# Substitutions in a nanobody directed at a bacterial response regulator domain

The site on this bacterial response regulatory domain-containing protein is chemically mixed. A helix exposes aliphatic side chains beside acidic ones, and the nearby surface carries charges of both signs. A binder has to cover nonpolar surface while compensating any charged group it takes out of water.

Target sequence: MSQKILVVDDCRLTREITRDMLDEAGFEVVTAECALSANPLIEASPPPDLILMDVVLPDVSGDRKARRMKSREVSRTIPVVLISTKPRDELRRLARQSGADGFLQKPLSRSLLLEEINRLLSS

Starting nanobody (VHH, 117 residues): EVQLVESGGGLVQPGGSLTLSCAASGFTFSTSIMAWYRQAPGKKRELVAFIFDDGRPRYMDSVKGRFTISRDNAKNSVYLQMNSLRAEDTAVYYCAALIPGRTDDSWGQGTLVTVSS

Structure prediction before any mutation:
């Protein structure tokens, strides 16, 4: 049974690049363009096994969305990885403050992406 | 300074072919993902194709089987071979780069492709 990854990013190129990396690794991929359109996917049955969340989104920043998800019982347990072009130290701080489970700097490396996902899914 | 210069646009009949080129400078081309976008009059700019740093191409459904993206890291160039052109392919075509460590996409000035009888 393949695990489902939700990718939330308003940039089509980034969504397609990320989809390609995840599809090749055997994951089912669903995508959303903003925090609001991600809600039905987050609340689906079954929910995603992990969420890759861009920090810069057109409606609500990804770190604020992650914080809200971690405060709600329906979504609290879903691992969230923040993704951004921001400096690594700043991204680490945003992840800590939001309760996100990990972070990755853009542009995504296939190897680093898969390492982080496998780390979080195997725990 | 990042520079992307598209060329090769022009007027072509339906069913014809055209090759676009994009010359890049001001960044490490060999580690960047390169993309082609297009913008038809009155429409939003849309992704057409992209190519990974290792040369693996990807295509949007509207152009699969008709367009081929390629890169030459020695010449810091990316190409779009367009075959079986249709009127709906009429647009300004833009080259873009997704550069490691940069916060924004870089765009060229565009090259116009007109497919018309």
């Amino acid at each position: 049974m393949s695990q489902k990854i939700l990718v939330v990013d308003d940039c089509r190129l980034t969504r397609e690049i990320t989809r390609d990396m995840l599809d090749e690794a055997g994951f089912e991929v669903v995508t959303a363009e903003c925090a609001l359109s991600a809600n039905p996917l987050i609340e689906a049955s079954p929910p995603p096994d992990l969420i890759l969340m861009d920090v810069v989104l057109p409606d609500v920043s990804g770190d604020r969305k992650a914080r809200r998800m971690k405060s709600r019982e329906v979504s609290r347990t879903i691992p969230v990885v923040l993704i951004s072009t921001k400096p690594r130290d700043e991204l680490r701080r945003l992840a800590r403050q939001s309760g996100a489970d990990g972070f990755l700097q853009k542009p995504l490396s296939r190897s680093l992406l898969l390492e982080e996902i496998n780390r979080l899914l195997s725990s | 300074e990042v520079q992307l210069v598209e060329s090769g646009g022009g007027l072509v009949q339906p069913g014809g072919s055209l090759t676009l080129s994009c010359a890049a400078s001001g960044f490490t081309f060999s580690t960047s993902i390169m993309a082609w976008y297009r913008q038809a009059p009155g429409k939003k700019r849309e992704l057409v194709a992209f190519i990974f740093d290792d040369g693996r191409p990807r295509y949007m459904d509207s152009v699969k089987g008709r367009f081929t993206i390629s890169r030459d890291n020695a010449k810091n160039s990316v190409y779009l071979q367009m075959n079986s052109l249709r009127a709906e392919d009429t647009a300004v075509y833009y080259c873009a780069a997704l550069i490691p460590g940069r916060t924004d996409d870089s765009w060229g000035q565009g090259t116009l492709v007109t497919v018309s009888s």

All structures and changes in binding described here come from computation, and none from laboratory measurement. Numbering runs sequentially along each chain and follows no antibody scheme. Each mutant is made from the best design so far, called the template, and replaces it only if it ranks higher. Substitutions are always in the binder.

1. T103D replaces a CDR3 threonine that rests against target T85. Predicted binding by this mutant trails that of the template. No reliable model of the complex results, so contacts cannot explain the loss. One possibility is that a third consecutive carboxylate, beside binder D104 and D105, concentrates too much negative charge in the loop.

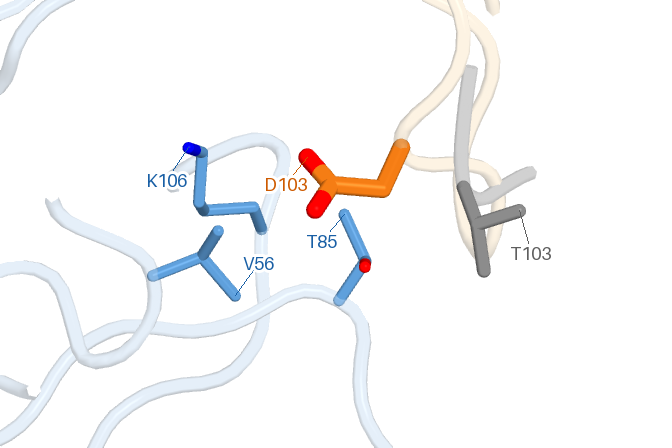
T103D with target V56, T85 and K106, showing the old side chain in gray, the new one in orange and target residues in blue. Each close-up shows one of several predicted models, with close polar atoms joined by dashes; the text goes by what most predictions agree on, which may be fewer bonds.

2. R102L puts leucine in place of a CDR3 arginine that has no stable contact with the target. Against the template, it is predicted to lose on binding. The binder's placement becomes uncertain. The arginine may matter indirectly, perhaps by offsetting the acidic residues in its own loop.

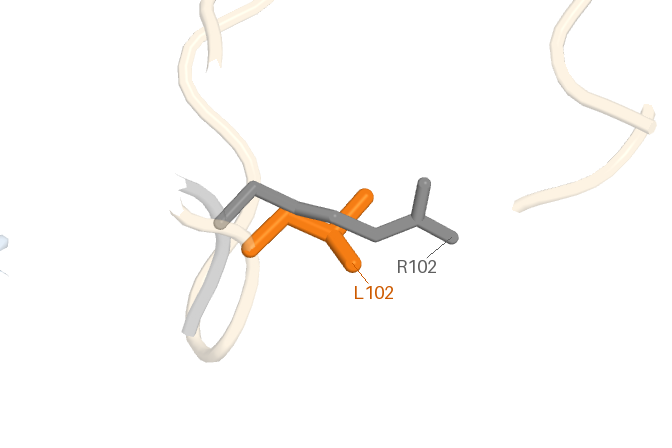
R102L, with no target residue near enough to be drawn.

3. F50M alters a CDR2 phenylalanine that lies across L13, E16 and I17 of the target helix. Carrying F50M, the binder is expected to attach less firmly. The methionine's contacts cannot be assigned with confidence. It is also hydrophobic, but its narrow, flexible chain probably covers this patch less well than a flat ring.

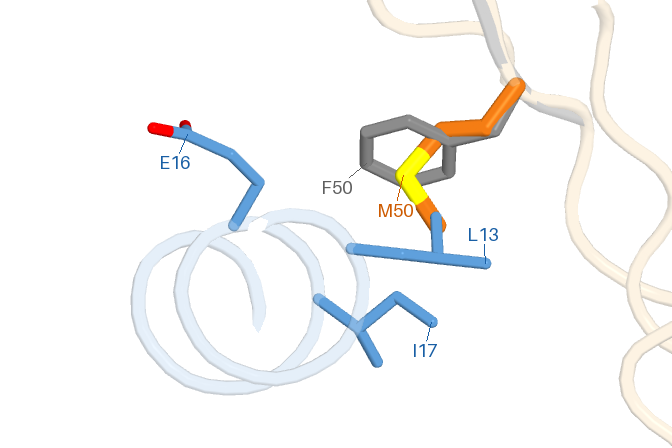
F50M superimposed on the template's pose, with target L13, E16 and I17.

4. F52H changes a CDR2 phenylalanine that touches target I17 and D20. Introduced into this binder, it is a predicted setback for binding. The complex is no longer modelled with confidence. Histidine retains a ring but is smaller and more polar, which plausibly makes it a poorer partner for target I17.

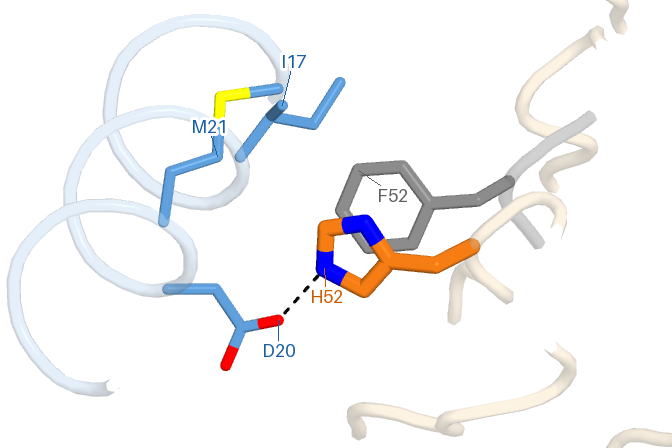
F52H with target I17, D20 and M21.

5. D104K reverses the charge of a CDR3 residue that lacks a consistent partner on the target. Computed binding by this mutant surpasses that of the template, and D104K is carried forward. The lysine also makes no lasting contact, so no direct interaction accounts for the gain. It may ease repulsion within the loop or make the binder's overall charge better suited to an acidic site.

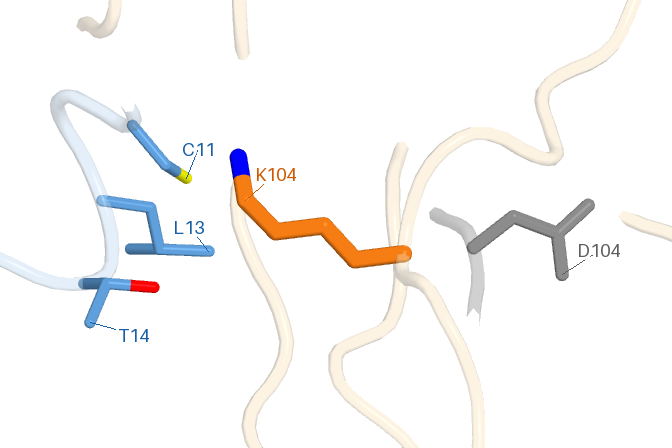
D104K with target C11, L13 and T14, the previous binder superimposed on the new pose.

6. F50Y adds a hydroxyl to the CDR2 ring that covers target L13, E16 and I17. Against the template, it loses on predicted binding. Tyrosine keeps those contacts and forms a hydrogen bond to the backbone of target E16, but binder F52 loses contact with target I17. Accommodating the hydroxyl appears to cost more in neighbouring packing than the new bond returns.

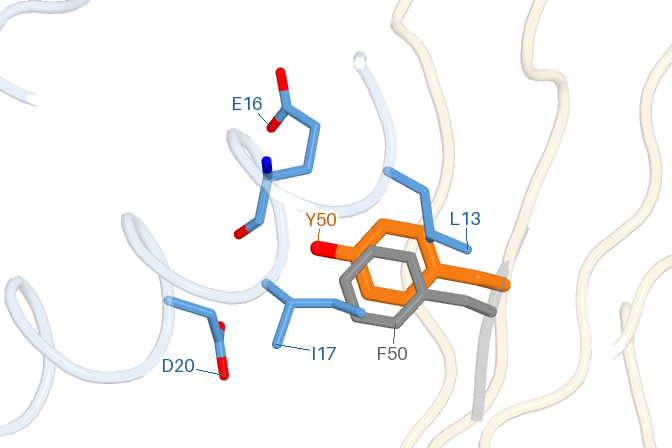
F50Y with target L13, E16, I17 and D20.

7. R58K exchanges a CDR2 arginine that lies against target D20 and forms a salt bridge with it. With R58K, the binder is predicted to attach about as firmly, and the template keeps arginine. Lysine reproduces both the packing and the salt bridge, suggesting that either long, positive side chain serves in this template.

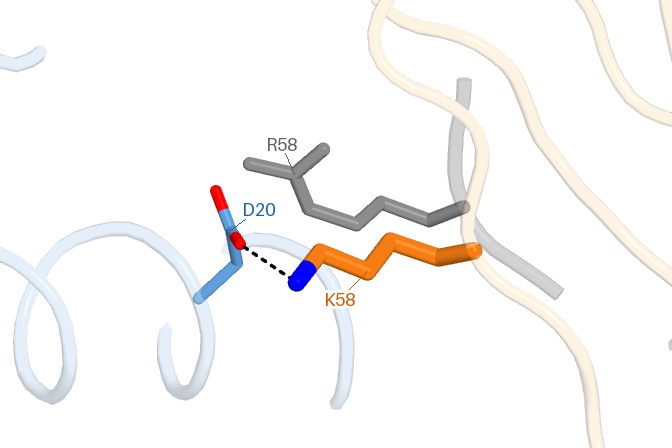
R58K with target D20.

8. M34L replaces a CDR1 methionine that has no persistent contact with the target. In this binder it is computed to be a neutral change for binding, and it is not retained. Leucine likewise stays out of the interface, where a swap between similar hydrophobic residues presumably disturbs little.

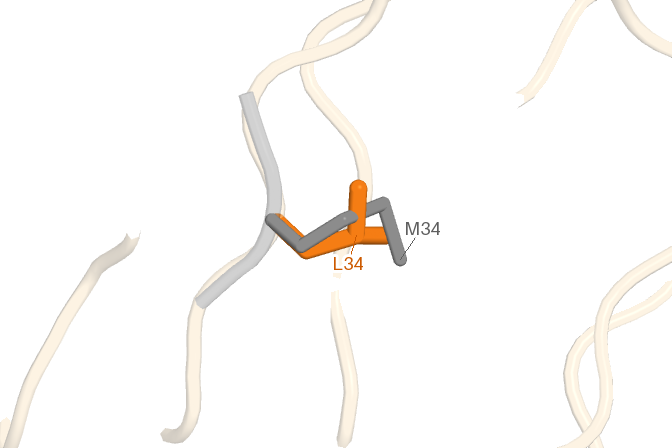
M34L, with no target residue within drawing distance.

9. G101E adds an acidic side chain at a CDR3 glycine that only grazes target P107. Predicted binding falls far behind that of the template. No dependable pose is available to show why. The loop may need backbone angles that glycine adopts easily, or there may be no room for glutamate so near the target.

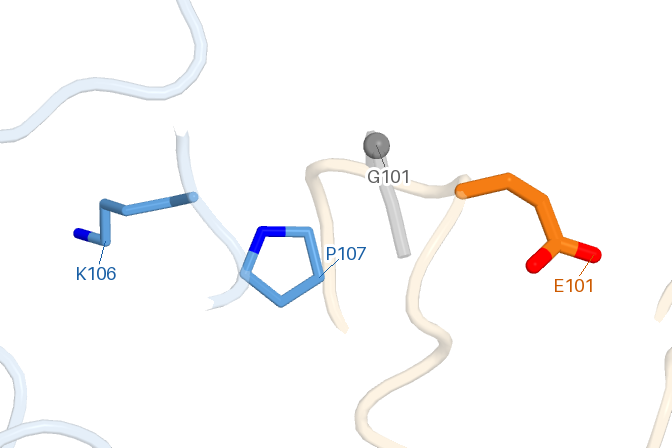
G101E with target K106 and P107.

10. F50T puts a small, branched residue in place of the CDR2 ring over target L13, E16 and I17. Against the template, it is predicted to lose heavily on binding. The binder cannot be placed reliably. Together with the methionine and tyrosine mutants, this suggests that the patch calls for a large, flat and wholly nonpolar side chain.

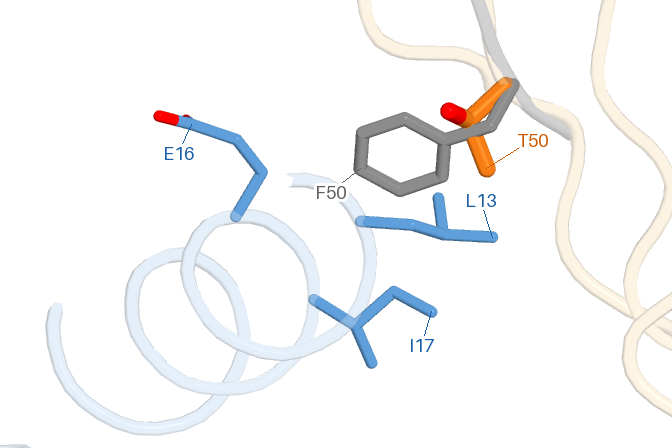
F50T superimposed on the template's pose, with target L13, E16 and I17.

11. T103D is made in the template containing D104K, where the CDR3 threonine has no stable target contact. Carrying it, the binder is expected to attach far more firmly, and this mutant becomes the template. The aspartate forms a salt bridge with target K106 and touches target V56, although it sits near the like charge of target D54. Binder framework Y37 gains a hydrogen bond to the backbone of target L13, while binder R56 loses its salt bridge to target D20. The same substitution ranks worse in mutant 1, and the backgrounds differ only by D104K. Lysine at 104 probably relieves the local excess of negative charge, allowing the new ion pair to outweigh its costs.

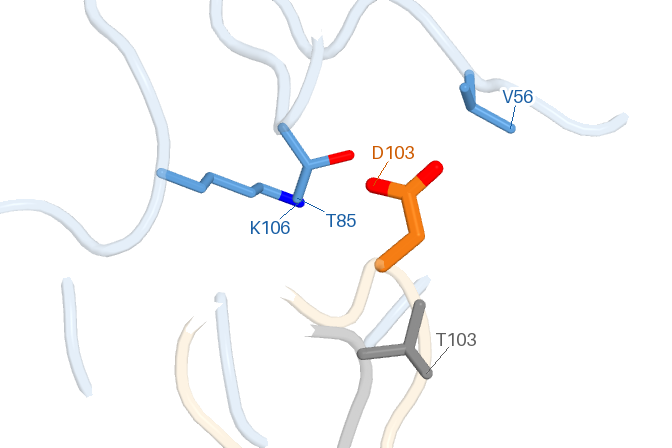
T103D with target V56, T85 and K106.

12. P100M replaces a CDR3 proline in marginal contact with target P107. Introduced into this template, it is a setback for modelled binding. Methionine packs more fully against target P107, so contacts alone do not explain the result. Proline's rigid backbone may be worth more to the loop than the added packing.

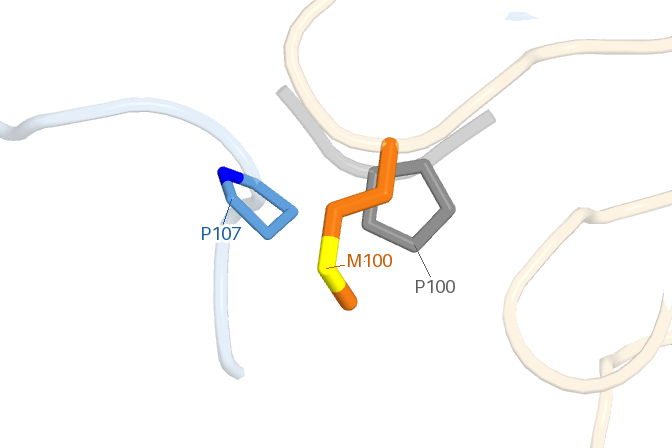
P100M with target P107.

13. D103Y places an aromatic ring at the CDR3 position that pairs with target K106, touches target V56 and lies near target D54. Computed binding trails that of the template by a wide margin. Tyrosine settles against target T85 and P107 instead. Binder R56 regains its salt bridge to target D20, but binder Y37 loses its hydrogen bond to target L13. The new packing seems a poor replacement for the ion pair with target K106.

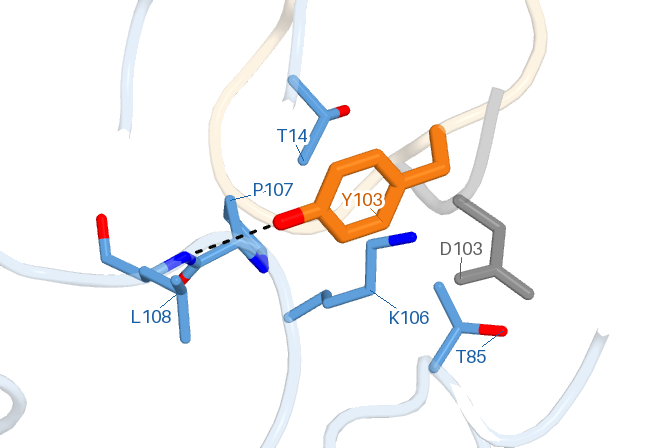
D103Y with target T14, T85, K106, P107 and L108, the previous binder superimposed on the new pose.

14. D103S trades the aspartate paired with target K106 for a small, neutral, polar residue. Against the template, it is predicted to lose greatly on binding. Serine only brushes target T85, and the hydrogen bond from binder Y37 is again lost. Polarity without charge appears insufficient, even with any repulsion from target D54 removed.

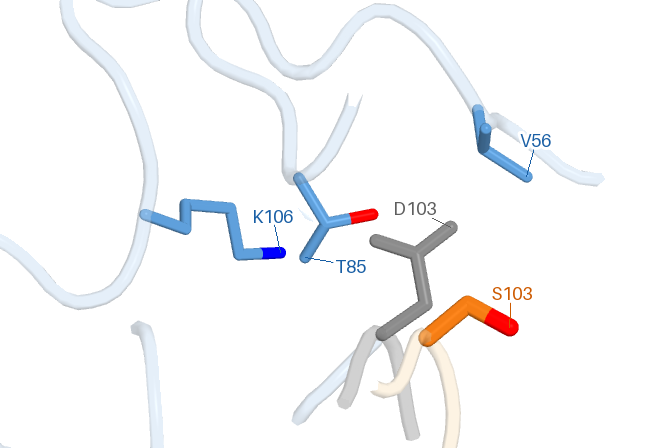
D103S with target V56, T85 and K106.

15. D103M substitutes a flexible hydrophobic chain for the same aspartate beside target V56 and K106. The binder is expected to attach much less firmly. Methionine makes only glancing contact with target T85. Binder R56 recovers its bridge to target D20 and binder P100 meets target P107, but binder Y37 loses its hydrogen bond. With aromatic, polar and aliphatic replacements all ranking far lower, negative charge is the likely requirement at 103.

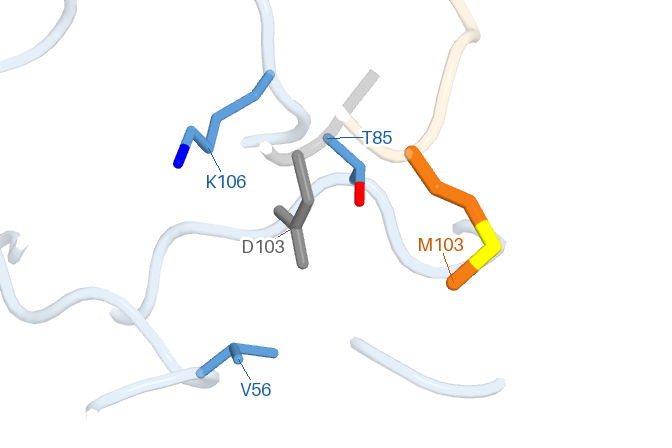
D103M with target V56, T85 and K106.

16. R58T shortens and neutralizes the CDR2 arginine, which in this template lies against target D20 and forms salt bridges with target D20 and E24. The substitution is a large predicted setback for binding. No trustworthy model of the complex emerges. Since lysine is tolerated in mutant 7, the probable cause is the loss of a positive charge that can reach the acidic side of the helix.

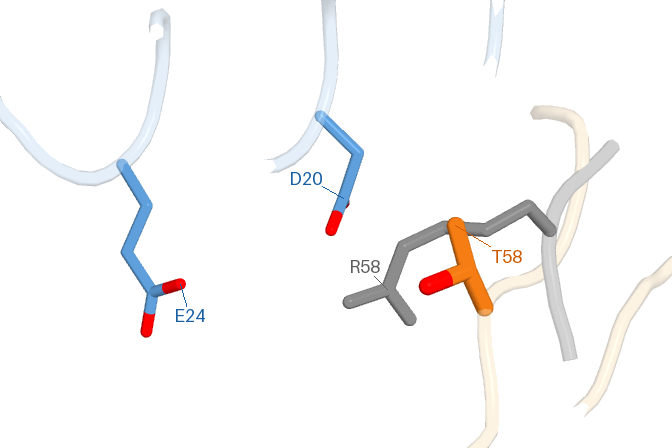
R58T with target D20 and E24.

17. D105Y enlarges a CDR3 residue that touches target C11. Predicted binding by this mutant is far below that of the template. Tyrosine contacts target C11 and L13 and forms a hydrogen bond with target T14. Binder R56 regains its bridge to target D20, and binder D103 moves away from target D54 and onto target T85. However, binder Y37 loses its hydrogen bond to target L13, and binder L47 loses contact with target E16. The bulky ring may shift the binder at the expense of these framework contacts.

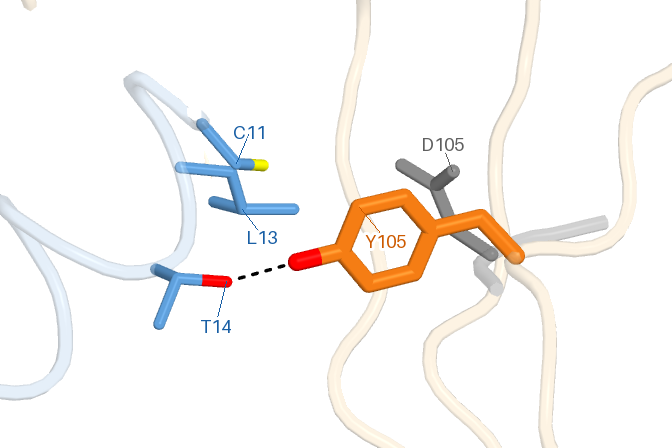
D105Y with target C11, L13 and T14, the previous binder superimposed on the new pose.

18. D105P puts proline at the same CDR3 position next to target C11. Against the template, it is predicted to win on binding, and it is retained. Proline keeps the contact with target C11 and adds no other, so the contacts leave the gain unexplained. It may stiffen the loop in a suitable shape and remove an unpaired charge without the bulk of tyrosine.

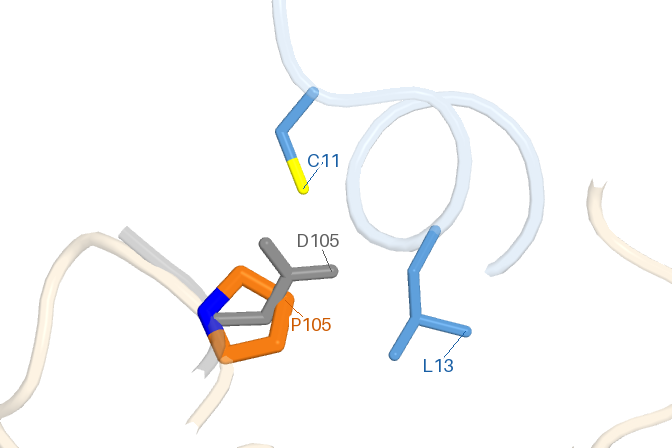
D105P with target C11 and L13.

The best design overall is mutant 18, which carries T103D/D104K/D105P. Its predicted binding is far better than that of the starting nanobody, and its interface is modelled with confidence.

Final sequence: EVQLVESGGGLVQPGGSLTLSCAASGFTFSTSIMAWYRQAPGKKRELVAFIFDDGRPRYMDSVKGRFTISRDNAKNSVYLQMNSLRAEDTAVYYCAALIPGRDKPSWGQGTLVTVSS

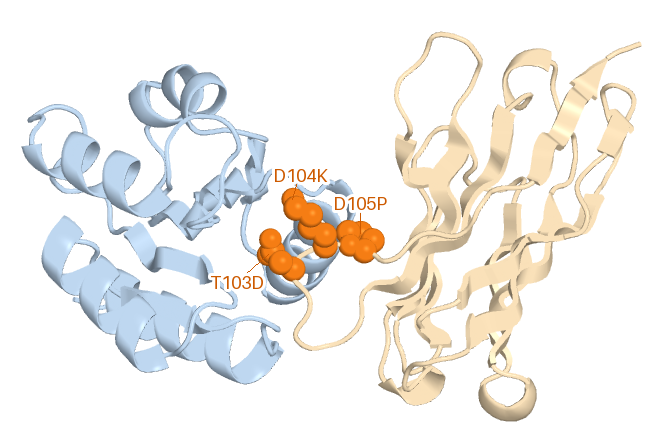
The final complex, with the target in pale blue, the binder in pale orange and the side chains that differ from the start as orange spheres.

The predictions favor a binder that covers target L13 and I17 with nonpolar side chains and meets the surrounding charges with opposite ones. Binder I33, A35, Y37, L47, F50, F52 and L98 form the cover, with Y37 also hydrogen bonded to the target backbone and binder M60 resting on target E16. Phenylalanine ranks best of the residues tried at 50 and 52. Binder R56 and R58 pair with target D20 and E24, and position 58 appears to need a long, positive side chain.

In CDR3, the predictions favor aspartate at 103 to pair with target K106, supported by lysine rather than aspartate at 104, along with proline at 100 and 105, glycine at 101 and arginine at 102. They disfavor smaller or more polar residues at 50 and 52, an unbroken acidic run from 103 to 105, neutral residues at 58 or at 103 once lysine occupies 104, and a bulky ring at 105, even when it adds contacts.